# Mutating a minibinder against CheW

A glutamate sits on a strand of the chemotaxis protein CheW from Burkholderiales, its negative charge directly following a greasy isoleucine and leucine. This mixed surface was the target for a 78-residue minibinder.

Target sequence: MQASPQARVVAAAVAPAEAPPTAQYLRFALGREHFALPIESVREILELAELTPVPLMPAFLRGVMNLRGVVVPVIDLASRFDLGNTVATRRSCVVVVELPGSETGTRVLGMLVDSVSEVVDLAADRIEPTPALGTCIAPGFIRGMARLPGRLVMVLDLARVLDAEDLDRLVSQHAAH

Starting binder: QSRRRRARFDLRIVFEKKGASHGASYNGRIPVFYRTDADGNDVQMTPDEARAFVRENYPDRREELIALVDLMERLLNR

Nothing was measured in a lab: every structure and every effect was computed. Each mutant was made from, and compared with, the parent sequence, meaning the best binder up to that point. Mutations always refer to the binder, which at the outset could not be placed reliably on CheW.

## R8→N/L11→F/R29→S

For binding to the target, R8→N/L11→F/R29→S was predicted to be neutral. The mutant removed positive charge from a loop and the second strand, and put a ring on the first strand. It had no more definite a placement than the parent sequence, leaving no contacts to interpret, and was set aside.

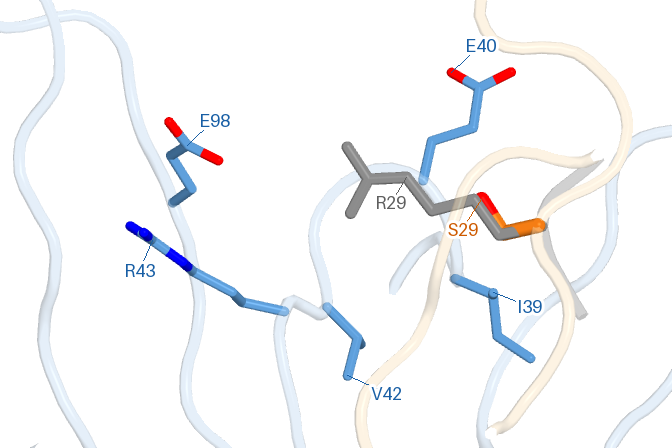
R29→S near target I39, E40, V42, R43 and E98, with the old side chain gray, the new one orange and the target's residues blue. Only one of the repeated predictions is pictured each time, with dashes for its possible hydrogen bonds; a bond that most other predictions lack is treated as absent in the text.

## R3→F/R29→I/A67→E

The R3→F/R29→I/A67→E mutant gained predicted affinity and became the parent sequence. A defined complex now appeared. On the binder's second strand, I29 lay against target E40, and on its second helix, E67 formed a salt bridge with target R91. F3, in a loop, found no lasting partner. The hydrophobic contact and the charge pair were both plausible contributors, but their effects could not be separated.

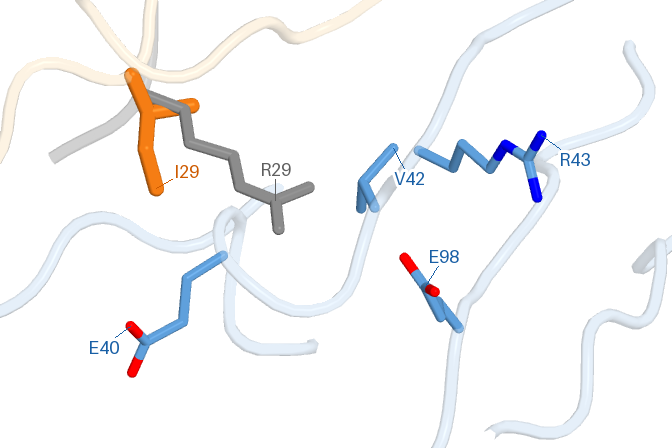
R29→I with target E40, V42, R43 and E98.

## L68→Y

After L68→Y, the binder showed a large predicted loss in affinity relative to the parent sequence. L68, on the second helix, had rested against target V116, whereas the mutant could not be placed reliably. Tyrosine is longer and more rigid and ends in a polar hydroxyl, so it probably did not fit the space that leucine filled.

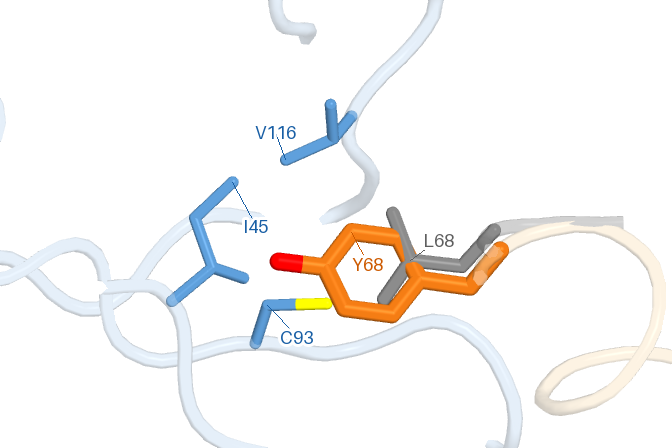
L68→Y laid onto the parent's pose, with target I45, C93 and V116.

## D42→E

The computed call on D42→E was no difference. On the binder's third strand, both acids only grazed target R68. The longer side chain made no salt bridge, suggesting a peripheral position, and the parent sequence stayed.

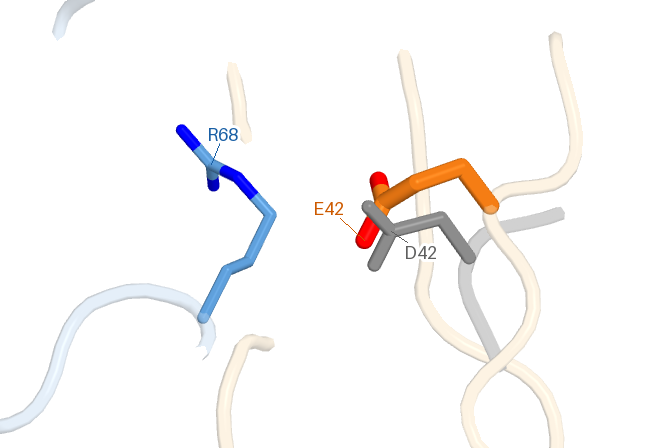
D42→E beside target R68.

## F15→Q/I29→F/Y58→R/R61→N

For binding, F15→Q/I29→F/Y58→R/R61→N was predicted to be strongly detrimental, and the defined complex disappeared. On the binder's first strand, F15 had covered target I39, V42 and I45 while hydrogen bonding, backbone to backbone, with target R43. Binder I29 had touched target E40, and the loop residue Y58 had touched target E47.

Binder R61, in the same loop, had paired with target E47, leaned on R90 and hydrogen bonded to the backbone of L48, R90 and S92. Asparagine lacks that charge and reach, and glutamine is a polar cover for a greasy patch, but no single mutation could be blamed.

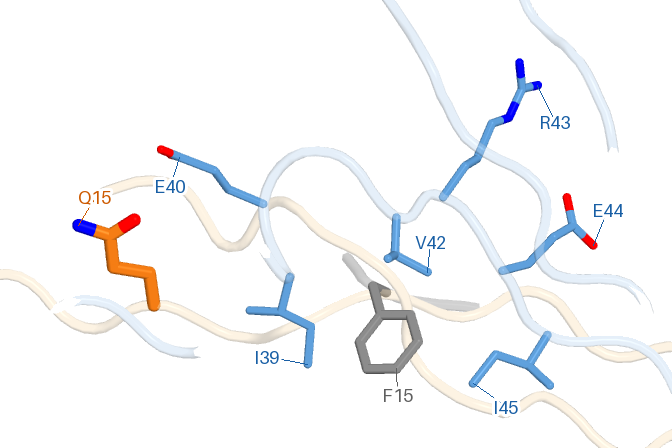
F15→Q laid onto the parent's pose, with target I39, E40 and V42 through I45.

## L11→I/R61→I/E67→D

The L11→I/R61→I/E67→D mutant lost much of its predicted affinity and had no dependable placement. Binder L11 had only brushed target L46 and E47, so the other mutations were likelier causes. Isoleucine could not supply R61's side-chain hydrogen bonds or charge, and aspartate may have been too short to reach target R91 as E67 had.

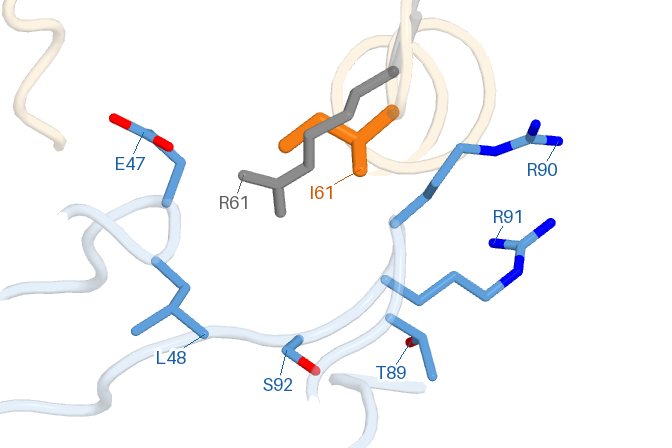
R61→I laid onto the parent's pose, with target E47, L48 and T89 through S92.

## I29→E/D60→E

After I29→E/D60→E, modelled affinity fell below that of the parent sequence. Binder position 29 left target E40 and merely skimmed Q24 and I39, perhaps because the two glutamates repelled each other. Loop position 60 kept its backbone hydrogen bond to target R90. New contacts from binder F9 to target L46 and M65 did not make up the difference.

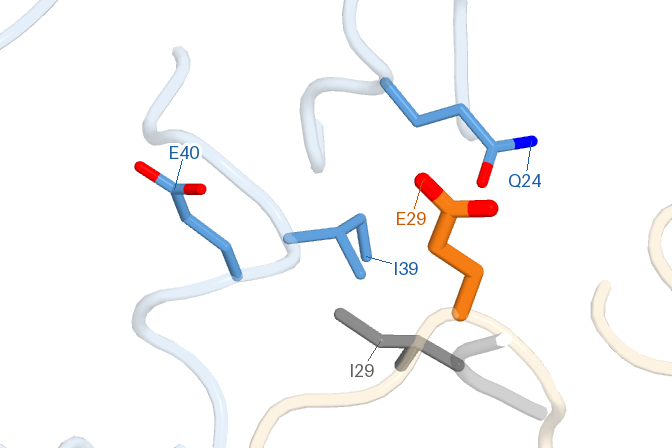
I29→E with target Q24, I39 and E40.

## R12→F/I13→N/F15→I

The computed call on R12→F/I13→N/F15→I was far worse, with no reliable complex. All of these mutations lay on the binder's first strand. R12 had formed a salt bridge with target E44 and lain against L46 and the like-charged R68, while binder I13 and F15 had paired backbones with target I45 and R43. Phenylalanine removed R12's charge, and asparagine favors strands less than isoleucine does. Either might have undone the pairing, so the result said little about I15 itself.

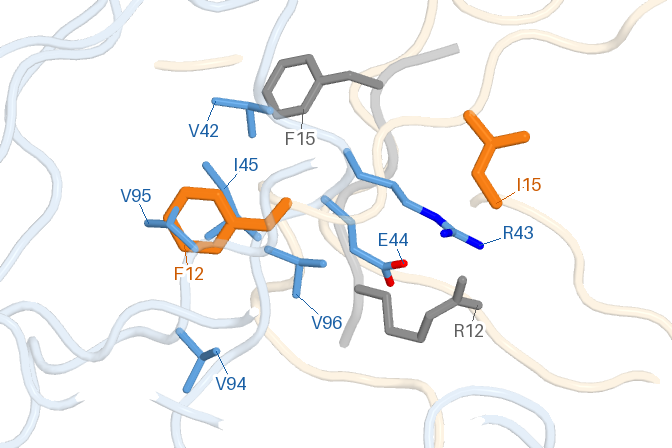
R12→F and F15→I laid onto the parent's pose, with target V42 through I45 and V94 through V96.

## F15→R

For binding, F15→R was predicted to be severely detrimental, leaving the binder without a settled position. This mutant isolated position 15. Arginine would put a charge against target I39, V42 and I45, where the ring had been, which suggested that this patch needed a nonpolar partner.

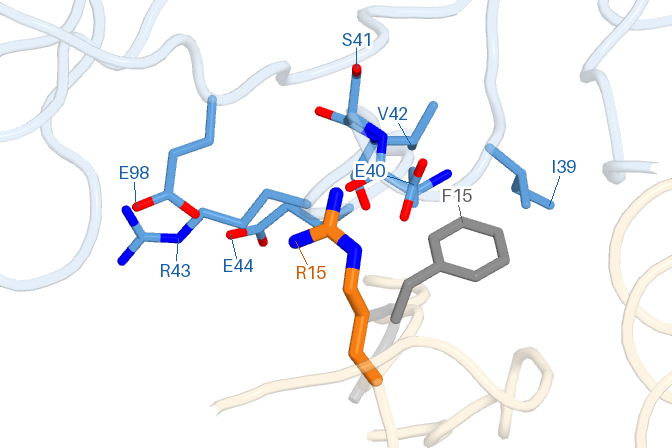
F15→R laid onto the parent's pose, with target I39 through E44 and E98.

## Q1→L/F15→Y/D42→E/D60→N

The Q1→L/F15→Y/D42→E/D60→N mutant lost predicted affinity by a wide margin, along with any definite placement. Binder Q1 had made no lasting contact, and D42→E alone had been neutral. Suspicion therefore fell on Y15, which added a hydroxyl at the hydrophobic patch, and on N60, which removed a negative charge near target R90.

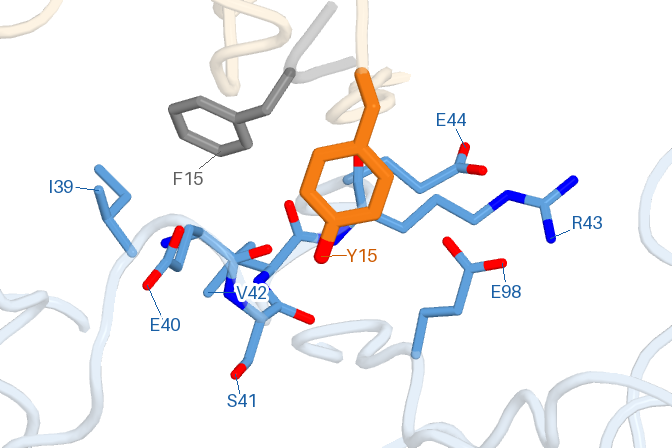
F15→Y laid onto the parent's pose, with target I39 through E44 and E98.

## E64→S

After E64→S, the binder showed a predicted loss in affinity. On the second helix, E64 had lain against target R90 and R91 and formed a salt bridge with R90. Serine still touched both and hydrogen bonded to the backbone of R90, but that apparently could not replace the charge pair. Elsewhere, binder V14 left target E44, and binder F9 met target L67.

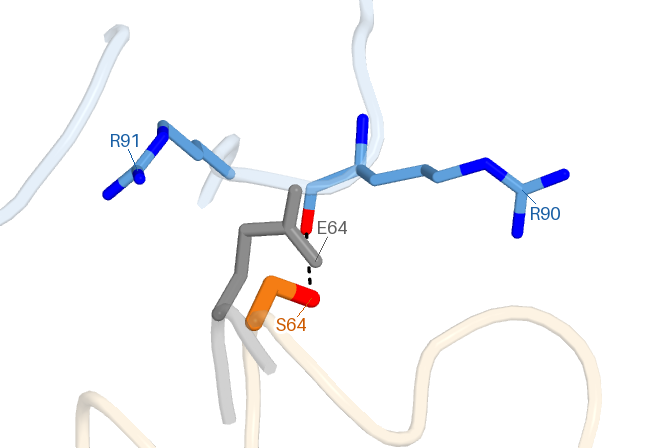
E64→S with target R90 and R91.

## L71→I

The computed call on L71→I was better, and this mutant became the parent sequence. On the second helix, leucine had contacted target E118, whereas isoleucine reached S117 as well. The two are the same size, so branching closer to the backbone probably gave a snugger fit against the target strand.

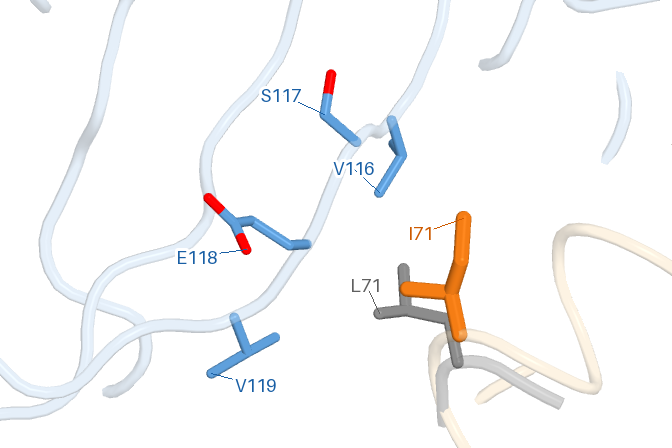
L71→I with target V116 through V119.

## L11→M/R61→G/L65→F

For binding, L11→M/R61→G/L65→F was predicted to be strongly detrimental. Binder position 11 lost its faint contact with target E47, while helix position 65 kept touching that residue. Glycine gave up R61's salt bridge to target E47 and its hydrogen bond to the L48 backbone, and hardly reached R90. Binder D60 also lost its hydrogen bond to target R90, so a loosened loop was the likeliest explanation.

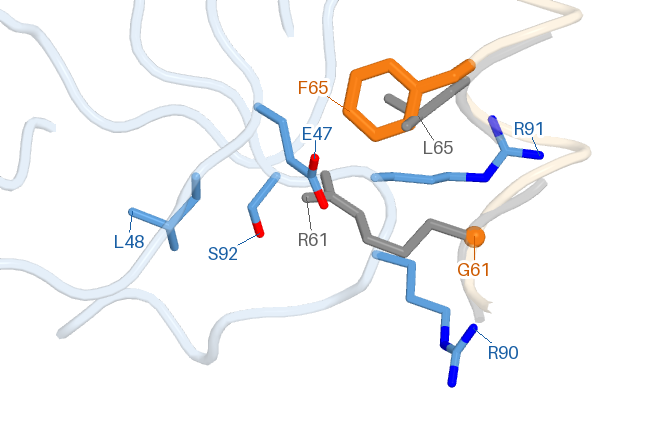
R61→G and L65→F with target E47, L48 and R90 through S92.

## F15→L/Y58→K

The F15→L/Y58→K mutant gained predicted affinity and became the parent sequence. L15 no longer reached target I45 but kept I39, V42 and the backbone bond to R43. K58 still lay against target E47 and added a salt bridge to it, as binder R61 lost its own. Binder K17 now touched target E40, while binder L68 and I71 reached target I45 and V116, respectively. The smaller side chain at 15 may have let the helix settle closer, though the new lysine could equally have been responsible.

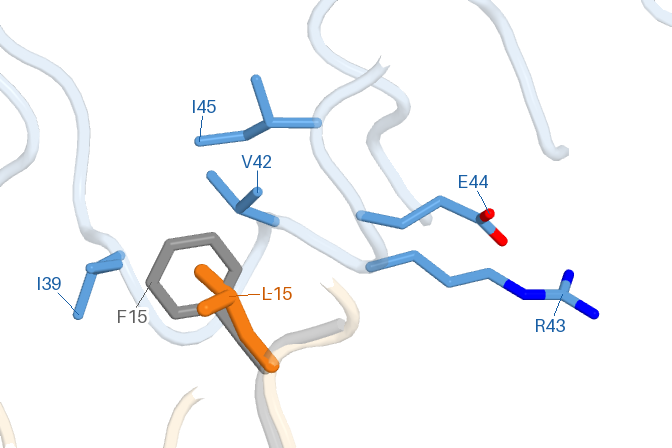
F15→L with target I39 and V42 through I45.

## I29→T/R61→K/E64→K/L75→I

After I29→T/R61→K/E64→K/L75→I, predicted affinity dropped relative to the parent sequence. Binder I29 had covered target I39 and E40, but T29 only grazed Q24 and I39. K61 paired with target E47 but lost arginine's hold on L48 and R90. K64 left target R90 and R91 for S92, as charge repulsion would suggest, and I75, on the helix, kept target V119 but lost I39.

Binder V14 also left target E44. New contacts from binder R6 and A7 to target N66, and from binder F9 to target A49, did not compensate.

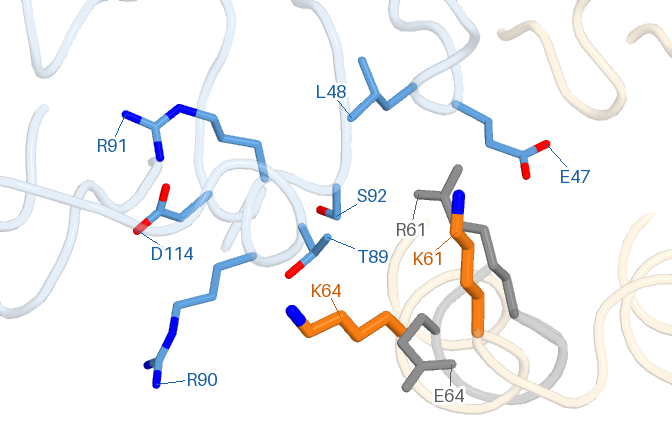
E64→K and R61→K with target E47, L48, T89 through S92 and D114.

## F9→S/L15→I/D42→S/L75→M

The computed call on F9→S/L15→I/D42→S/L75→M was better, and the mutant was carried forward. I15 retained target I39, V42 and the backbone bond to R43, and now also nestled against R43. Isoleucine suits strands, and its presence here suggested that the earlier R12→F/I13→N/F15→I loss owed more to the other mutations.

M75 touched target I39 and V119, just as leucine had. Neither residue at loop position 9 held a contact, and S42 gave up a marginal one with target R68. The contacts did not establish which mutation brought the gain.

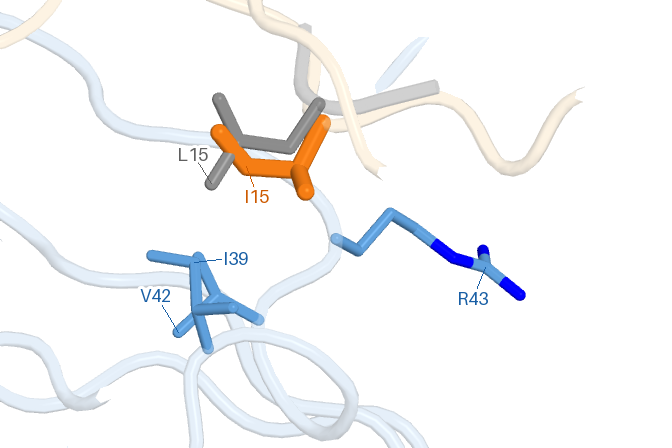
L15→I with target I39, V42 and R43.

## The resulting binder

The best design had a confidently modelled interface and was predicted to bind far better than the starting binder.

Final sequence: QSFRRRARSDLRIVIEKKGASHGASYNGIIPVFYRTDADGNSVQMTPDEARAFVRENKPDRREELIELVDIMERMLNR

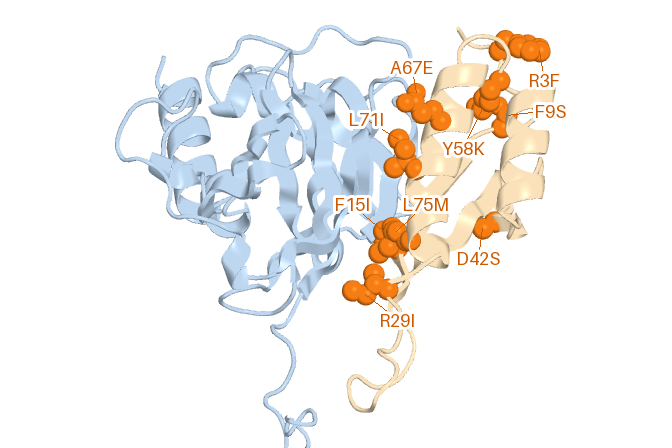
The final complex, with the target pale blue, the binder pale orange and side chains that differ from the start as orange spheres.

## What CheW wants from a binder

The predictions favored a binder strand paired with the target's, through backbone bonds from binder 13 and 15 to target I45 and R43, with binder R12 meeting target E44. Position 15 did best with leucine or isoleucine over target I39 and V42, and nearby position 29 with isoleucine.

Along the second helix, they favored aliphatic or methionine side chains: L68, I71, M72 and M75 together covered target I39, I45 and V116 through V119. Complementary charges bordered this patch, with binder K58 at target E47, binder E64 and E67 at target R90 and R91, and binder R78 at target D121. Binder R61 gripped the backbone of target L48, and every mutant replacing it fared worse, although it was never changed alone.

The clearest things to avoid were arginine at 15, tyrosine at 68 and loss of the acid at 64. Mutants with polar residues at 15 or 29 never improved on their parent, and extra contacts from the binder's N-terminal loop did not offset predicted losses at the main interface.